User: The target is a hydrogenase maturation protease from Hyphomicrobiales.

Target sequence: MILIGYGNPGRGDDGLGPAFSQRLAGRALSELEIDTDYQLVAEHALTISGHEVVVFADAEIEGENPFSFQEIAAGAPEVLGSHSLKPQTVLALCETLYGAKPRAYVLGISGHEFGEVKEGLSEKALKNLDDAEAFFLDWLSERTCTNGVVPDRVDS

Starting binder: MSESKRKRILRRQVFKEIRKRYEELKKEGKDSPEEVAEMLAKVAREFVEKYGEEYREDFEDVVPLFAYVYGDLEDYEKIKRLVEKLLQ

In silico complex, binder last:
Amino acid sequence: MILIGYGNPGRGDDGLGPAFSQRLAGRALSELEIDTDYQLVAEHALTISGHEVVVFADAEIEGENPFSFQEIAAGAPEVLGSHSLKPQTVLALCETLYGAKPRAYVLGISGHEFGEVKEGLSEKALKNLDDAEAFFLDWLSERTCTNGVVPDRVDS
Amino acid sequence: MSESKRKRILRRQVFKEIRKRYEELKKEGKDSPEEVAEMLAKVAREFVEKYGEEYREDFEDVVPLFAYVYGDLEDYEKIKRLVEKLLQ
């Protein structure tokens, strides 16, 4: 599994994606590869082609609090230029060029202060980041658990 | 550093080098499909020589991505075929 956190740390809450991926990198979790970038680019299509699962983490402008987490599908091919790509476009490139179809998820962390050049996350964004991290660690635990029985519900 | 992370870093480095050399070719008007394919093959070989044979596939896999991103469909297929011949 690869986690790609992206956004611009110099623009307030747009730093949520990089901050998320850096927190997960600090946990040194096995089976989780971490990538941090300020935007999605075409090279990400090759990177994700070597993984069964990809999670894209970014800031969502006034999104669902504290975050949203959804599986996505490849989008229609778009004209590729110098601007940033969407996760769906990266998936489409991955399939078209490399024949790989990783399962893909978007973790959209709600942010509220994006405006001018500003370093650091708002207090509200930091709280949403904490909640997203806790959720993601639980989600990872469930996927890696092959024999995770919940005995208190079975024997009651 | 994990081997997966090292491969990812190296693939991005080779893509950046290809983009740099492509812009140089464009400035000189030397950006025909043949000239681009020669440049792509040369960069892939240089990276394999520098970093090792175990990365050959990783560097060669960048070529389709570049040709698609910076070429139209007809040039993409021509460049891809030319590179495949040069790398045999």

All structures and binding effects discussed here are computed, not measured.

What does R8M, in the binder's first helix, do?

Advisor: The starting binder has no reliable placement on the target, so R8 has no known partners. The predicted effect is negative. The methionine mutant cannot be placed either, which leaves the loss unexplained.

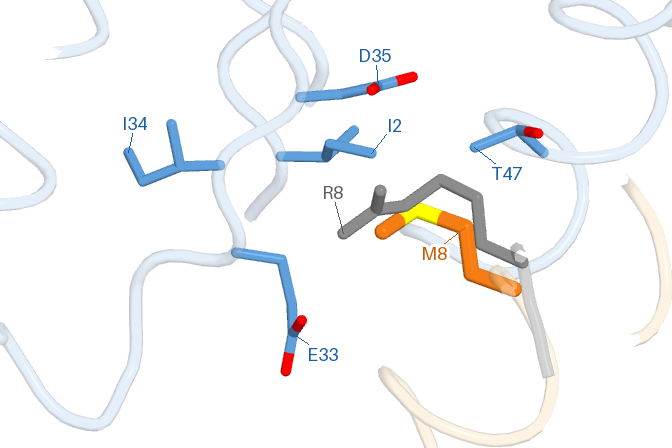
R8M near target I2, E33, I34, D35 and T47, with the old side chain gray, the new one orange and target residues blue. Here and below, any dashes link polar atoms that lie close in one sampled model; the text counts only contacts that most of the models share.

User: What about D61S, L65K, Y68R and V69M together in helix 3?

Advisor: With no trustworthy starting contacts to go on, this mutant is predicted to bind worse. Its position is also uncertain. Replacing two largely nonpolar side chains with charged ones may remove useful packing surface, but no single change can be blamed.

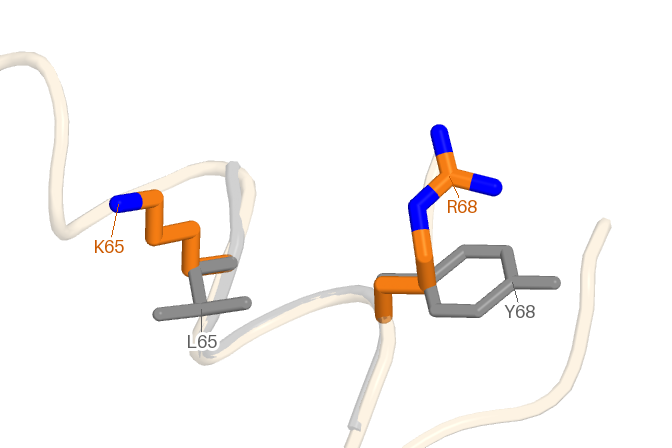
Y68R and L65K, with the old binder superimposed on the new pose and no target residue near enough to draw.

User: And L65F alone?

Advisor: The partners of L65 are unresolved at this stage. Phenylalanine is expected to reduce affinity, and no dependable binding mode emerges to show why.

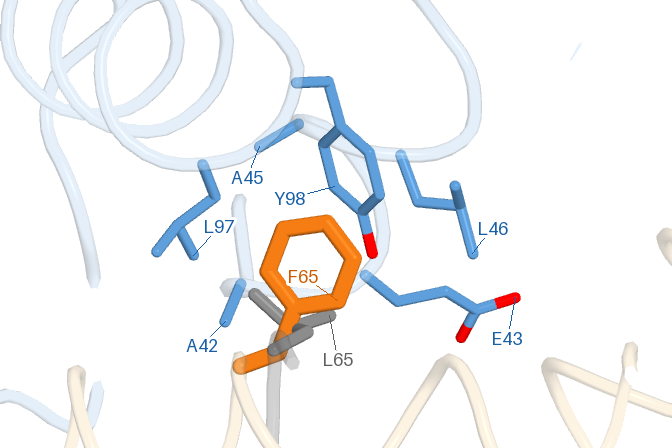
L65F beside target A42, E43, A45, L46, L97 and Y98.

User: Suppose L65F comes with R11K in helix 1, plus D61L and Y68F.

Advisor: None of the four original residues has assignable contacts. The modelled interaction gets weaker. Helix 3 becomes more hydrophobic, yet the binder still fails to settle on a site.

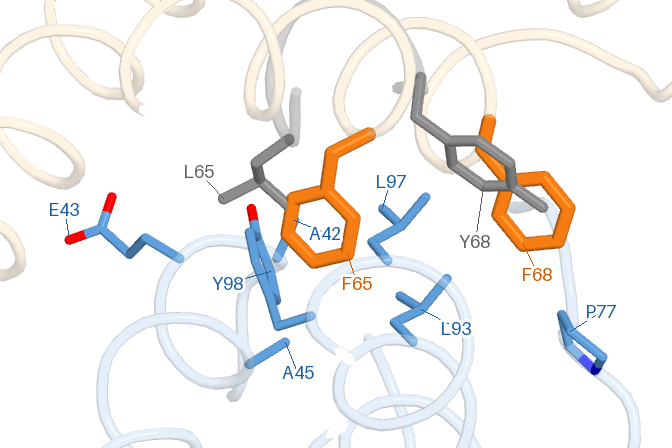
L65F and Y68F among target residues including A42, E43, L93, L97 and Y98.

User: How does a small side chain fare at position 8, with R8A?

Advisor: Whatever R8 touches, trimming it is predicted to be harmful, so the starting binder remains the current lead. The pose stays uncertain. Since methionine and alanine both fall short, the arginine's charge or hydrogen bonding may matter.

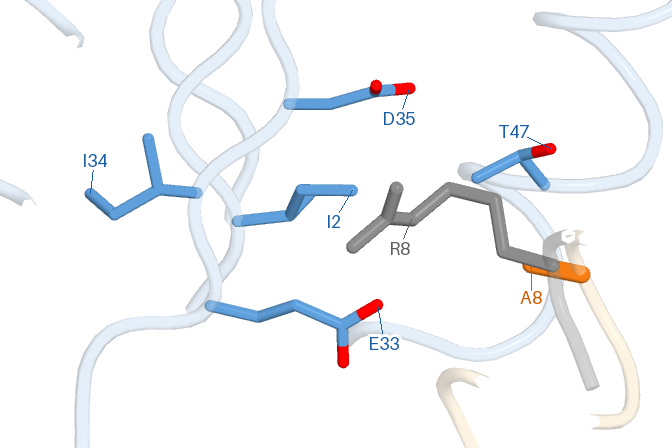
R8A near target I2, E33, I34, D35 and T47.

User: What happens with K5E, R11Q and F15M in helix 1, and E84K in helix 4?

Advisor: The old contacts are again unknown. This mutant is predicted to bind better and becomes the current lead. It has a definite pose, with Q11 against target L46 and M15 against target E43, while E5 and K84 make no consistent contact. That suggests positions 11 and 15 matter most, although none of the changes is isolated.

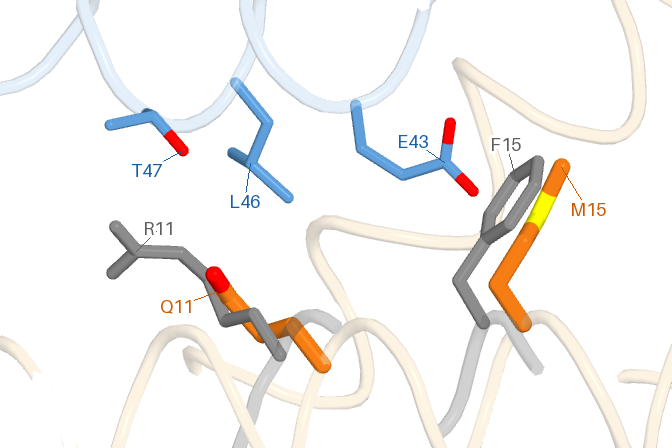
R11Q and F15M with target E43, L46 and T47.

User: From there, what do Q11H and M15G do?

Advisor: These replace the residues resting on target L46 and E43. The modelled interaction gets much stronger, and both changes enter the current lead. H11 keeps the L46 contact, while G15 only grazes E43. Elsewhere, binder D72 gains contact with target V79, and binder R12 loses a hydrogen bond to target H44. Removing the side chain at 15 may let the helix sit more comfortably around E43, or the histidine ring may cover L46 better. Their contributions cannot be separated.

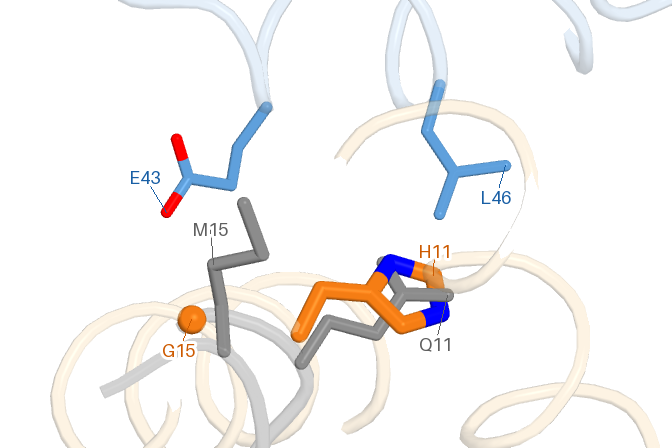
Q11H and M15G with target E43 and L46.

User: What about G15K with V69Y?

Advisor: G15 lies at the edge of target E43, and V69 in helix 3 lightly brushes target A42 and L80. The predicted effect is strongly negative. The binder can no longer be placed reliably. Both changes add bulk, so crowding at either site is plausible, even though lysine could in principle pair with E43.

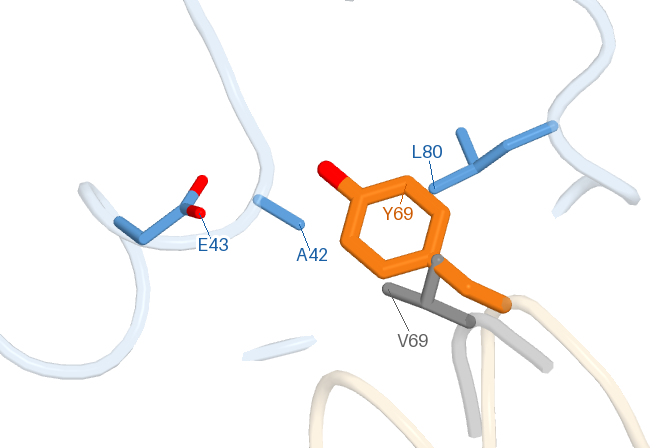
V69Y near target A42, E43 and L80.

User: How does D61E compare?

Advisor: D61 rests against target L46 and has a backbone hydrogen bond with target Y98. Glutamate is expected to reduce affinity greatly. E61 keeps both contacts, and binder R12 even gains a salt bridge with target D35, so the contacts do not explain the loss. The longer side chain may simply fit poorly.

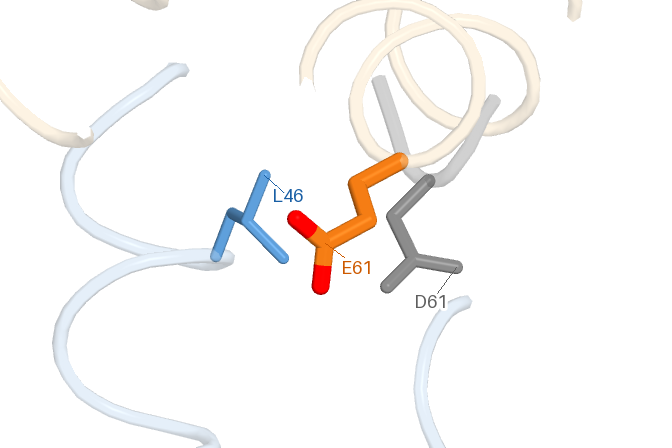
D61E beside target L46.

User: And H11V with Y76L?

Advisor: H11 lies against target L46, and Y76 in helix 4 against target L97. The pair is predicted to be about neutral, so the current lead stays. V11 reaches both target E43 and L46, whereas L76 scarcely meets L97 and binder D72 loses target V79. A gain at one site could offset a loss at the other, or both changes may matter little.

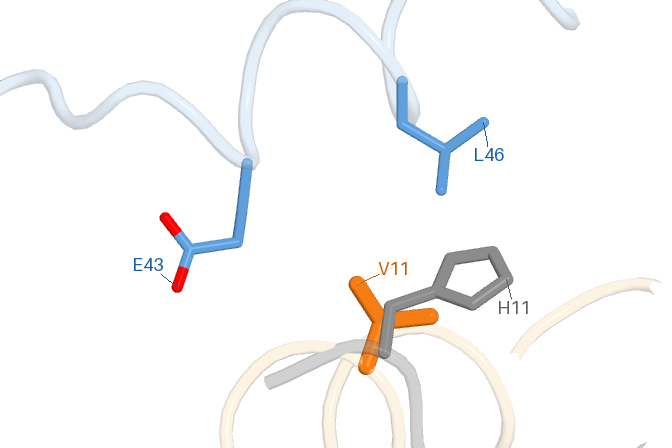
H11V with target E43 and L46.

User: What comes of combining H11Y, R19A, F66M and D72S?

Advisor: In helix 1, H11 touches target L46 and R19 forms a salt bridge with target E43. F66 in helix 3 just reaches E43, and the loop residue D72 meets target V79. This mutant is predicted to bind far worse. It has no reliable pose. Losing the R19 charge pair is a plausible cause, but the larger ring at 11 or the other changes could contribute.

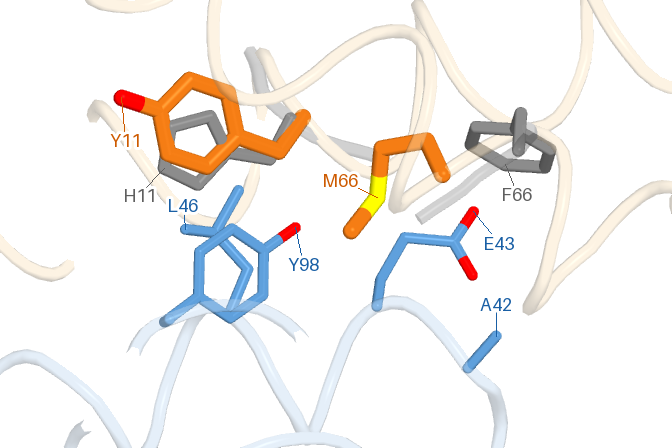
H11Y and F66M, with the mutant superimposed on the earlier pose, near target A42, E43, L46 and Y98.

User: What does P64K do in helix 3?

Advisor: P64 makes only glancing contact with target L97 and Y98. Lysine is expected to enhance affinity, and this mutant becomes the current lead. K64 hydrogen bonds to the backbone of L97. Binder D61 now packs against target Y98 and binder V69 against target L80, although binder Y68 loses a hydrogen bond to the backbone of target E78. Lysine probably helps by offering a long-reaching donor to a backbone carbonyl near the end of a target helix. Removing proline may also ease the binder's own helix.

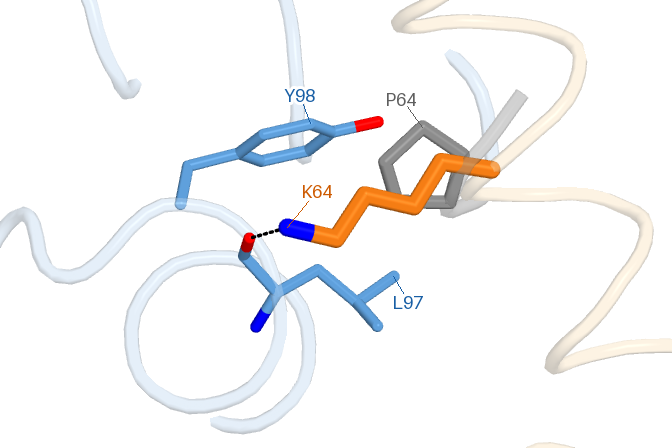
P64K with target L97 and Y98.

User: How about F66N?

Advisor: In the current lead, the F66 ring lies against target E43. The change is predicted to be very harmful. N66 hydrogen bonds to E43, and binder R8 and R12 gain salt bridges with target D35. However, R12 loses its packing against target V41 and E43, as does binder D61 against target Y98. The ring probably supports the shape of the interface in a way that added polar contacts cannot replace.

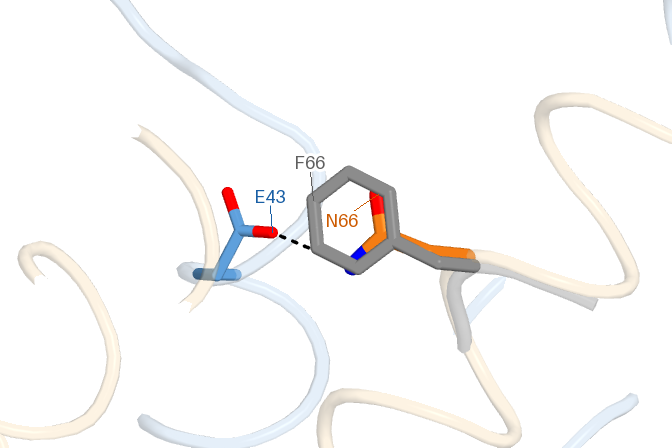
F66N beside target E43.

User: And its neighbour, with L65P?

Advisor: L65 sits among target A42, E43 and L97. With proline, the modelled interaction gets weaker. P65 touches target A42, L97 and Y98, but binder K64 loses its hydrogen bond and binder R12 comes away from target V41 and E43. New contacts from binder R12, R19 and V62 to target D35, V41 and E43, respectively, do not appear to compensate. Proline may distort the helix enough to displace K64.

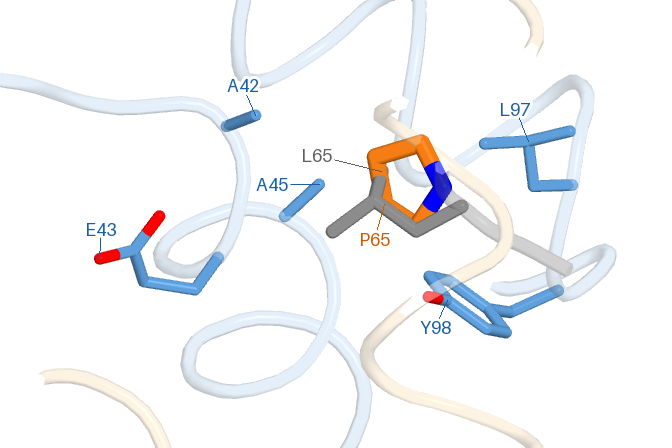
L65P among target A42, E43, A45, L97 and Y98.

User: What is the effect of D61N?

Advisor: D61 packs against target L46 and Y98 and has its backbone hydrogen bond with Y98. Predicted binding is essentially unchanged, and the current lead is kept. N61 makes the same contacts. Since similarly sized asparagine is tolerated and longer glutamate is not in the preceding lead, size seems to matter more here than charge.

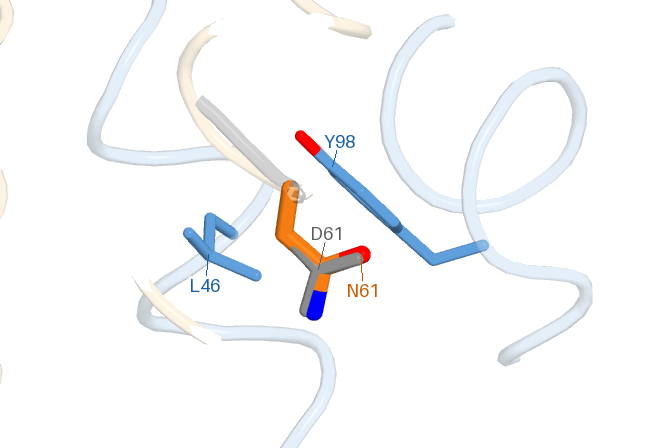
D61N with target L46 and Y98.

User: Which design is best overall?

Advisor: It is the one carrying K5E, R11H, F15G, P64K and E84K. It is predicted to bind far better than the start, with a confidently modelled interface.

Its sequence: MSESERKRILHRQVGKEIRKRYEELKKEGKDSPEEVAEMLAKVAREFVEKYGEEYREDFEDVVKLFAYVYGDLEDYEKIKRLVKKLLQ

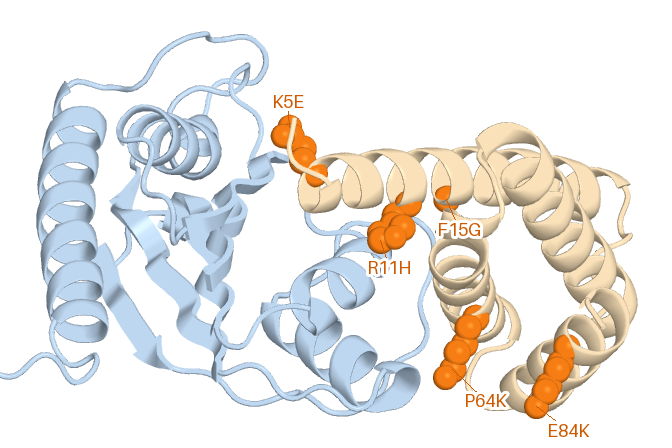
The whole final complex, with the target pale blue, the binder pale orange and side chains that differ from the start as orange spheres.

User: What does this target want from a binder?

Advisor: The predictions favor a basic first helix facing the target's acidic residues. Binder R8 pairs with target E33, R12 with D37 and R19 with E43. R8 also hydrogen bonds to the backbone of target I34, and binder S4 to E33. At position 11, a moderately sized residue such as histidine covers target L46, and glycine at 15 accompanies it in the best design.

On helix 3, they favor nonpolar and aromatic packing. Binder L65 meets target A42, E43 and L97, and F66 lies against E43. Binder Y68, V69 and, from helix 4, Y76 together cover the target's leucine patch of L80, L93 and L97. Beside this patch, lysine at 64 reaches the target backbone, and a short aspartate or asparagine at 61 fits against target L46 and Y98.

The predictions argue against methionine or alanine at 8, glutamate at 61, proline or phenylalanine at 65, and asparagine at 66. Added bulk at 15 and 69 and removal of R19 also look risky, though that evidence comes only from combined changes. Extra polar contacts do not appear to pay when they come at the expense of existing packing.